A nanobody against an enterobacterial SH3 domain-containing protein

The surface covered by the nanobody combines part of a helical stretch, the side of a sheet and neighboring loops of the target, an SH3 domain-containing protein from Enterobacterales. It presents a mix of charged and nonpolar side chains. All structures and binding effects described here are computed, not measured.

Target sequence: MKALIILLLSFSPMISHAEDYCSSVSDKADTERAIIPSSDSGYKVSGKGRAYFYSAPDEKCAIKNLFIIPGDLVNASADYNNYTYIMYFTKDGKDVEGWVKSNQLTPTGTGIGPSDNN

Starting nanobody sequence: QVQLVESGGGLVQPGGSLRLSCAASGSISKFRSVGWYRQAPGEQRESVASMFKSGYIKYADSVKGRFTISRDNAKNTVALQMNSLKPEDTAVYYCHADVLEDGELHEYWGQGTQVTVSS

This is the structural model for those sequences.
Amino acid sequence: MKALIILLLSFSPMISHAEDYCSSVSDKADTERAIIPSSDSGYKVSGKGRAYFYSAPDEKCAIKNLFIIPGDLVNASADYNNYTYIMYFTKDGKDVEGWVKSNQLTPTGTGIGPSDNN
Amino acid sequence: QVQLVESGGGLVQPGGSLRLSCAASGSISKFRSVGWYRQAPGEQRESVASMFKSGYIKYADSVKGRFTISRDNAKNTVALQMNSLKPEDTAVYYCHADVLEDGELHEYWGQGTQVTVSS
């Protein structure tokens, strides 16, 4: 009697989406991040070239075509794994948040940032 | 594809209140941002209130203290409670969201709901 079953090929779950990996990295970062106090939240994009946004603090998690450039001012809220979580406010109100590589940011010394409430 | 549908608009007297609701076809817990914009006749569309994945909430200066954005993940809705309404708040209000899909942010807009504040 043949006991070989070849029904296994329809049961292989694949990680078919980078979002599953990046969501896992993001969840870990949310529990382990170092908080940046609001009094120290002012940063600017420094160095050369575009500073890309990441959905999680990992090289595999870059958001396509979403970036800021040197001189742009941002509000930073956390550090993790050489990434800094920032908020970038735009003139048209289409604000953006995400991780940016920490070595592309320089502190401005406070008070310069999008969350400045009187 | 995400669909956003607003409800709760209408005519209200100055000083009154309205609650707008935005129903989403996808899980709002996965949104990068979600919020409300408005556009009055002859004016540019402006951000009213935004809620971000991080939990940060931003209000336009003109509505701070009067409007409150909230979300209900179980009902998959985003709400805007509007108190102390003024004639200047008359506009079409739009639900807006940014959703990450295939490594890109895509924005989605509702059809809009009219809010009229008049005696």

Residues are numbered sequentially along each chain, not by an antibody scheme. Each candidate is built on and compared with the parent, the best design so far. Swapped residues always belong to the binder, and the residues they touch belong to the target.

The first candidate is Arg32→Ile + Asp102→Gln. Arg32 in CDR1 hydrogen-bonds to the backbone of target Glu97. Asp102 in CDR3 bonds through its backbone to Glu19 and Lys64, with its negative charge close to that of Glu19. The pair is predicted to be harmless, ranking about level, and the parent stays. Ile32 hardly reaches Glu97, and Gln102 keeps only the Glu19 bond. Relief of charge repulsion may offset the lost bonds.

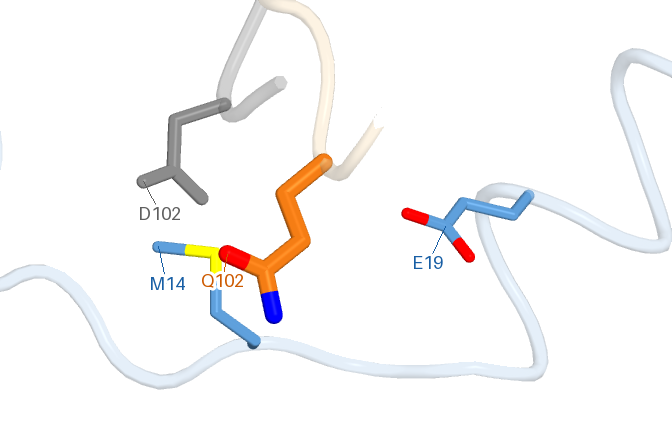
Asp102→Gln beside target Met14 and Glu19, with the old side chain gray, the new one orange and target residues blue. Only one of the repeated predictions is pictured each time, with dashes for its possible hydrogen bonds; some don't hold up in repeat predictions, and the text doesn't count them.

Glu101→Ser + Leu105→Phe changes CDR3, where Glu101 only grazes target Glu19 and Leu105 rests on Leu66. The candidate ranks lower and has no reliable pose. The ring may fit Leu66 less well than leucine does, though the serine could also be responsible.

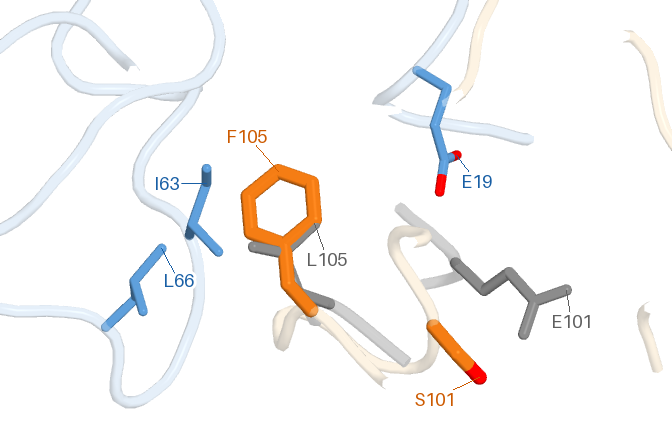
Leu105→Phe + Glu101→Ser laid onto the parent's pose, with target Glu19, Ile63 and Leu66.

In CDR2, Lys53→Arg + Lys58→Tyr replaces two lysines. The backbone of Lys53 bonds to target Glu97, while Lys58 lies against Phe89 and forms a salt bridge with Asp95. The combination is computed to be strongly unfavorable, and its placement is uncertain. Tyrosine cannot make that salt bridge, which is one possible cost.

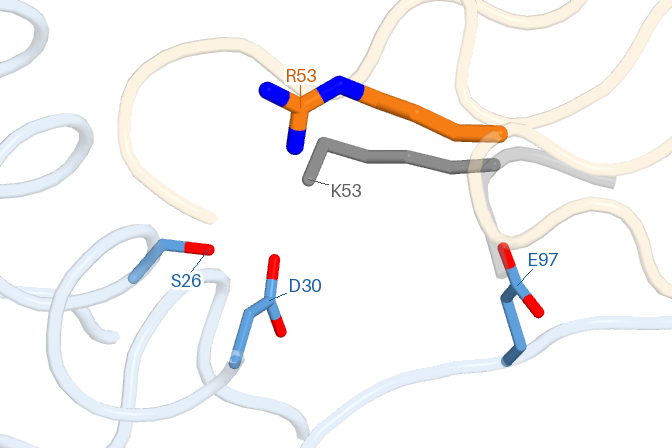
Lys53→Arg laid onto the parent's pose, with target Ser26, Asp30 and Glu97.

Lys58→Trp + Leu105→Tyr puts aromatic rings in place of the lysine at target Phe89 and Asp95 and the leucine at Leu66. By the score it is far inferior. No dependable pose emerges, so crowding by either ring is only a plausible explanation.

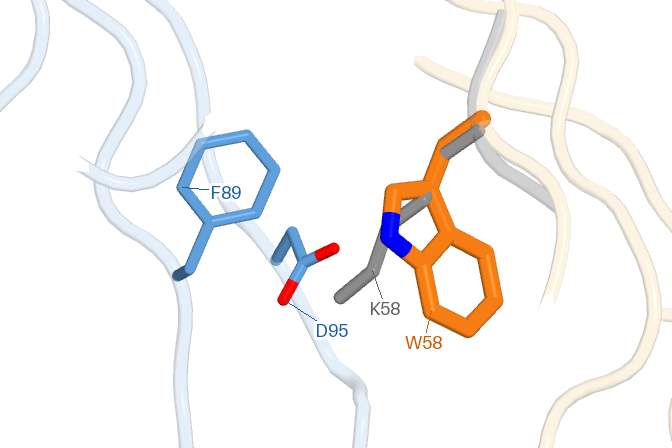
Lys58→Trp laid onto the parent's pose, with target Phe89 and Asp95.

Next comes Tyr56→Phe + Asp102→Met. Tyr56 in CDR2 covers target Met87 and Phe89, and Asp102 has its backbone bonds to Glu19 and Lys64. This candidate ranks far lower, without a trustworthy pose. Both swaps remove polar groups, and the parent's contacts do not show which loss matters.

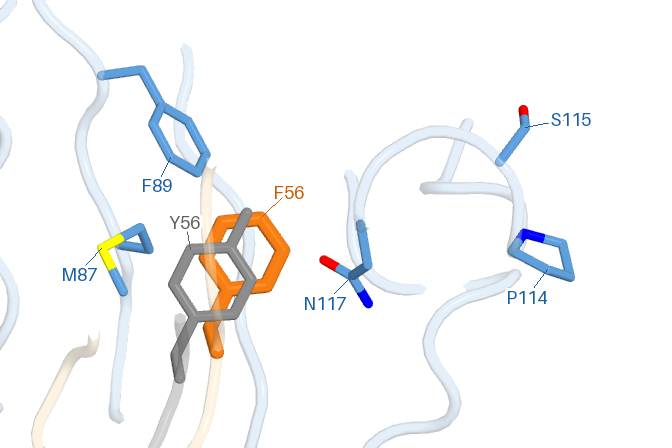
Tyr56→Phe with target Met87, Phe89, Pro114, Ser115 and Asn117.

Phe52→Arg + Asp102→Trp alters the CDR2 ring lying across target Met87, Asp95 and Glu97, along with the aspartate beside Glu19. The pair is predicted to be very harmful, and the model cannot place the binder with confidence. Despite the nearby acids, arginine may be a poor cover for nonpolar Met87, and tryptophan adds considerable bulk to CDR3.

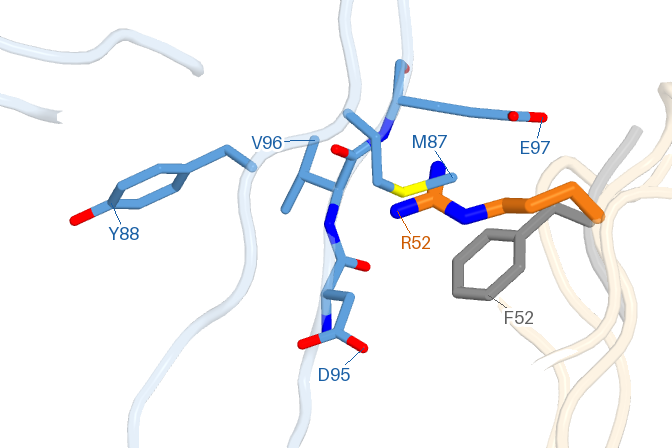
Phe52→Arg laid onto the parent's pose, with target Met87, Tyr88, Asp95, Val96 and Glu97.

With Tyr56→His + Asp102→Phe, the residues changed are again those at target Met87 and Phe89 and at Glu19 and Lys64. The result is far inferior by the score, and the pose is unresolved. Histidine offers less nonpolar surface than tyrosine. However, Met, Trp and Phe at binder position 102 all appear in poor candidates, so that site is just as suspect.

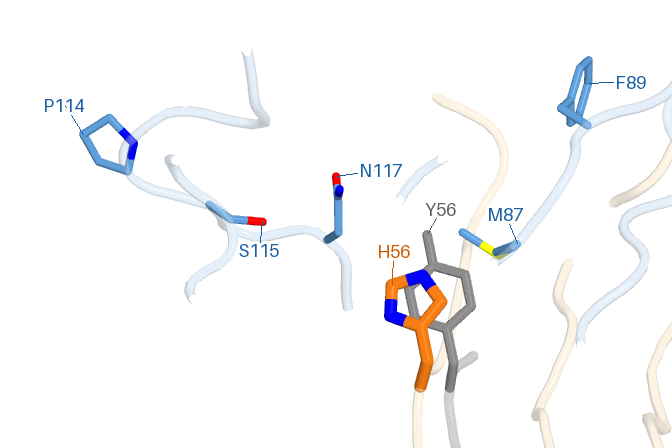
Tyr56→His with target Met87, Phe89, Pro114, Ser115 and Asn117.

Phe52→Leu is a single swap of the ring that contacts target Met87, Asp95 and Glu97. It ranks higher and becomes the parent. Leu52 still lies against Met87 and Glu97. Elsewhere, binder Asp98 gains a salt bridge to target Lys94, while binder Ser54 and Lys58 lose contact with target Tyr85 and Phe89, respectively. A smaller nonpolar side chain probably lets the binder settle a little differently while keeping Met87 covered.

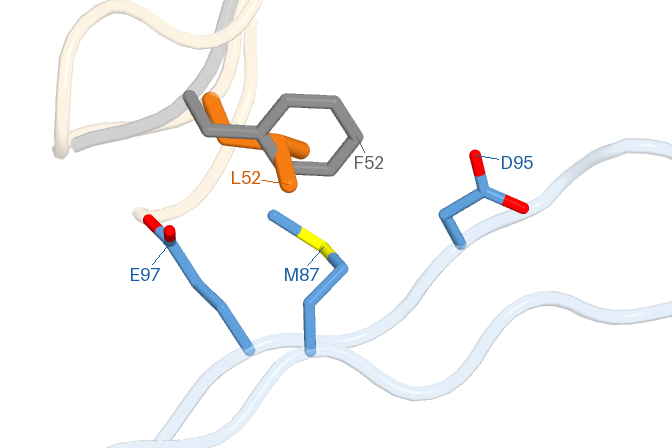
Phe52→Leu with target Met87, Asp95 and Glu97.

Ser54→Asp + Gly103→Lys adds a charge to both CDR2 and CDR3. Ser54 bonds to target Glu97 through its backbone and side chain, and the backbone of Gly103 bonds to Glu19 and Lys64. The computed effect is strongly unfavorable, with no credible pose. Aspartate would face the like charge of Glu97, and lysine would sit near Lys64, so either could be repelled.

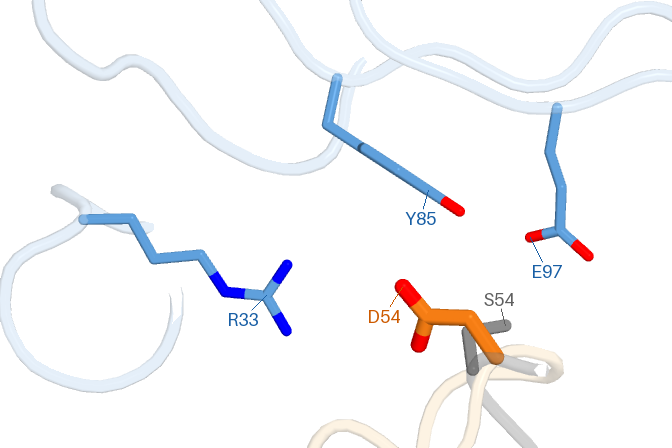
Ser54→Asp with target Arg33, Tyr85 and Glu97.

Ser54→Arg + Tyr56→Arg replaces the serine bonded to target Glu97 and the tyrosine that covers Met87 and Phe89 and, in this parent, also bonds to Asp95. It ranks far below the parent and yields no convincing pose. Positive charge near acids apparently does not make up for the short hydrogen bonds and ring packing of the original residues.

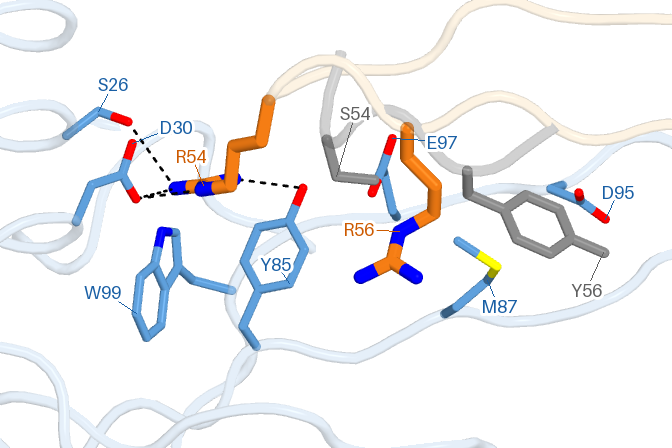
Tyr56→Arg + Ser54→Arg with target residues including Tyr85, Met87, Asp95 and Glu97.

In Ser54→Lys + Glu107→Asp, the serine at target Glu97 changes together with a CDR3 glutamate that pairs with Lys94. This is predicted to be harmful. Lys54 reaches Asp30 for a salt bridge and leans on Tyr85, but the bonds to Glu97 are gone. Since Asp107 keeps its bridge to Lys94, their loss is the likelier cause.

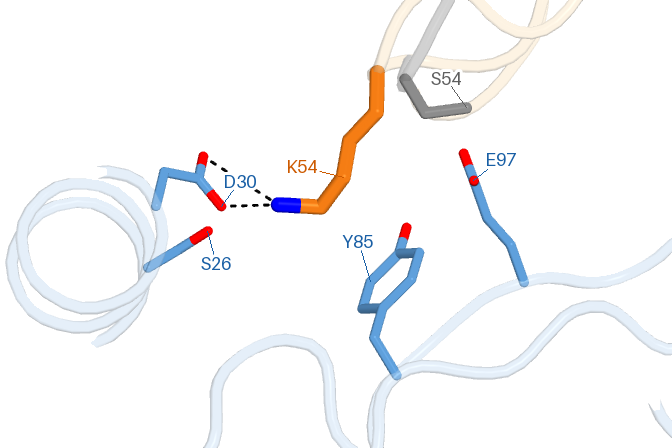
Ser54→Lys with target Ser26, Asp30, Tyr85 and Glu97.

Leu52→Val shortens the side chain resting on target Met87 and Glu97. The swap is computed to be highly unfavorable, and the pose becomes unreliable. Valine branches close to the backbone and probably cannot reach the surface that leucine and phenylalanine cover.

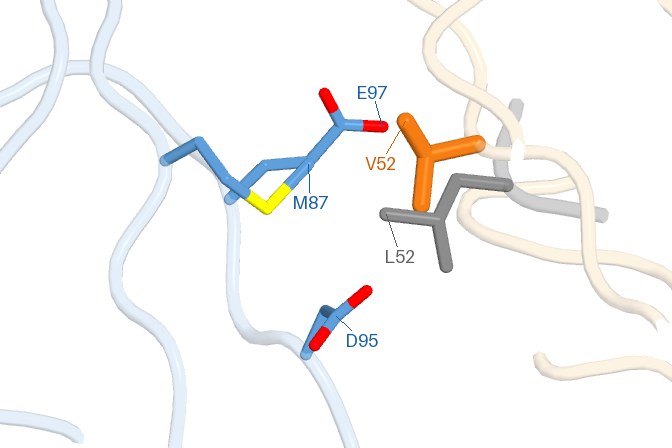
Leu52→Val with target Met87, Asp95 and Glu97.

Leu52→Tyr instead enlarges that same contact with target Met87 and Glu97. This candidate ranks much lower and lacks a well-defined pose. The starting phenylalanine is accommodated here, so the extra hydroxyl may be the difficulty, through its length or its need for a bonding partner.

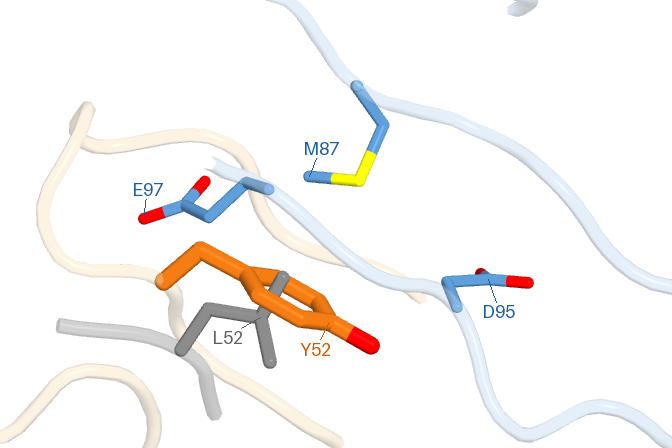
Leu52→Tyr with target Met87, Asp95 and Glu97.

Lys58→Ser + Gly103→Leu follows. In this parent Lys58 touches target Gly93 and pairs with Asp95, while Gly103 makes its backbone bonds to Glu19 and Lys64. The candidate is superior by the score, and both swaps carry forward. Ser58 has little contact with Asp95. Leu103 keeps the Lys64 bond and nestles against Ala18 and Cys61, and binder Leu52 picks up contact with target Asp95. The added nonpolar packing likely outweighs the lost salt bridge, although neither swap is tested alone.

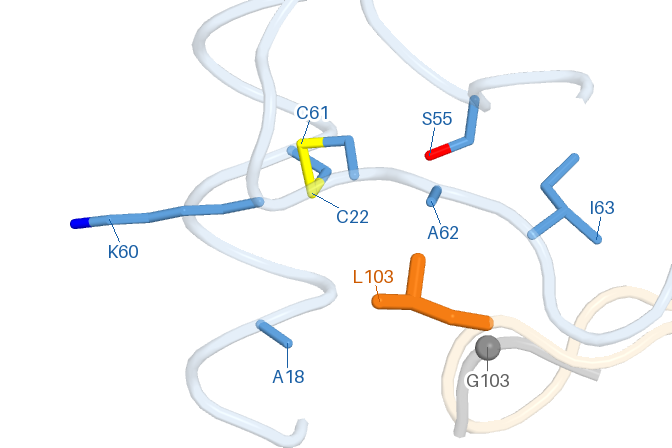
Gly103→Leu with target residues including Ala18, Cys22, Cys61 and Ile63.

Arg32→Pro + Ser58→Lys changes the arginine bonded to the backbone of target Glu97 and the serine that just brushes Asp95. The pair is predicted to be helpful and forms the new parent. Pro32 scarcely touches Glu97, Lys58 recovers its Gly93 contact and Asp95 salt bridge, and binder Lys30 gains a hydrogen bond to target Ser23. The restored bridge may explain the gain, or proline may help by shaping CDR1.

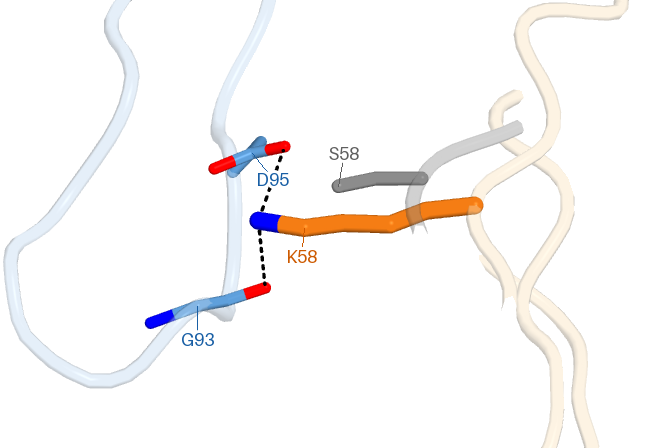
Ser58→Lys with target Gly93 and Asp95.

Leu52→Tyr + Leu100→Asn replaces two leucines, one on target Met87, Asp95 and Glu97 and the other, in CDR3, on Ile63. It proves far inferior by the score. Tyr52 keeps the same neighbors, but Asn100 leaves Ile63 for Ser55. The bonds from binder Lys30 to target Ser23 and binder Asp102 to target Lys64 disappear, despite gains elsewhere, including bonds from binder Lys53 to target Ser26 and Asp30. Tyr52 ranks poorly on its own in an earlier parent, so the drop cannot be pinned on the asparagine.

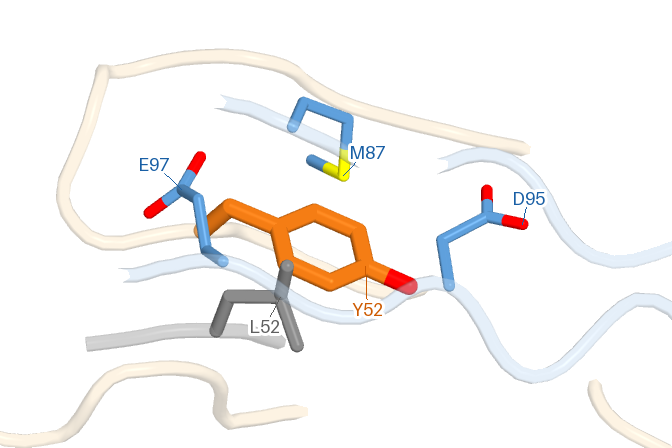
Leu52→Tyr with target Met87, Asp95 and Glu97.

Lys30→Tyr alters a CDR1 residue that hydrogen-bonds to target Ser23 and forms a salt bridge with Asp27. It ranks about the same, so the parent is kept. Tyr30 lies against Ser23 and hydrogen-bonds to Asp27. Binder Lys53 gains a bond to target Ser26, while binder Leu52 loses touch with target Asp95. These look like roughly even exchanges.

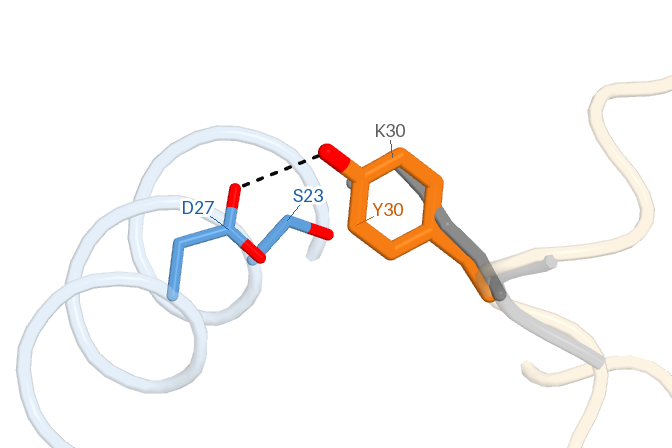
Lys30→Tyr with target Ser23 and Asp27.

The best design carries Arg32→Pro + Phe52→Leu + Gly103→Leu, with Lys58 back as it began. It ranks far higher than the start, and its interface is predicted with confidence.

Final nanobody sequence: QVQLVESGGGLVQPGGSLRLSCAASGSISKFPSVGWYRQAPGEQRESVASMLKSGYIKYADSVKGRFTISRDNAKNTVALQMNSLKPEDTAVYYCHADVLEDLELHEYWGQGTQVTVSS

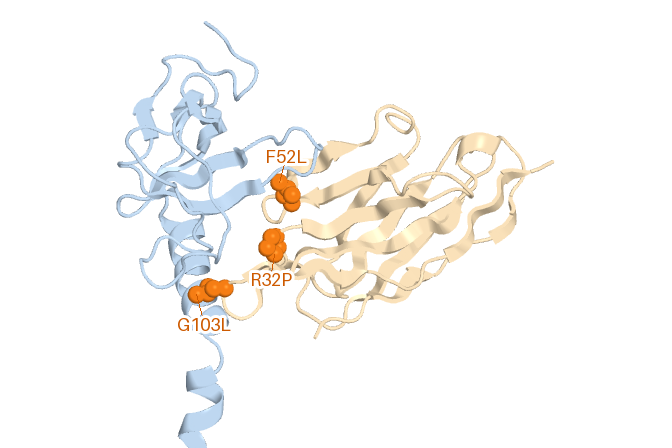
The final complex, with the target pale blue, the binder pale orange and the side chains that differ from the start as orange spheres.

Against this target, the predictions favor a CDR2 fitted closely to Met87, Phe89, Asp95 and Glu97. Binder position 52 gives the clearest evidence: leucine ranks above phenylalanine, and valine and tyrosine rank far below leucine. The best design also keeps a backbone bond from position 53 and a small hydrogen-bonding Ser54 at target Glu97, an aromatic Tyr56 over target Met87 and Phe89, and a positive Lys58 at target Asp95. That lysine appears useful but not essential.

In CDR3, the predictions favor backbone bonds from positions 102 and 103 to target Glu19 and Lys64, with a polar side chain at 102. Leucines at 100, 103 and 105 supply nonpolar packing on target Ile63, Cys61 and Leu66, respectively, and the acidic binder residues Asp98 and Glu107 meet target Lys94. CDR1 seems more permissive: lysine or tyrosine at 30 suits the target's helix, and 32 needs no direct bond.

Swaps to avoid, besides valine or tyrosine at 52, include charged residues at 54, replacements for Tyr56, large nonpolar residues at 102, and rings at 58 or 105. All of these latter swaps are tested only in pairs, so the warning against any single one is tentative.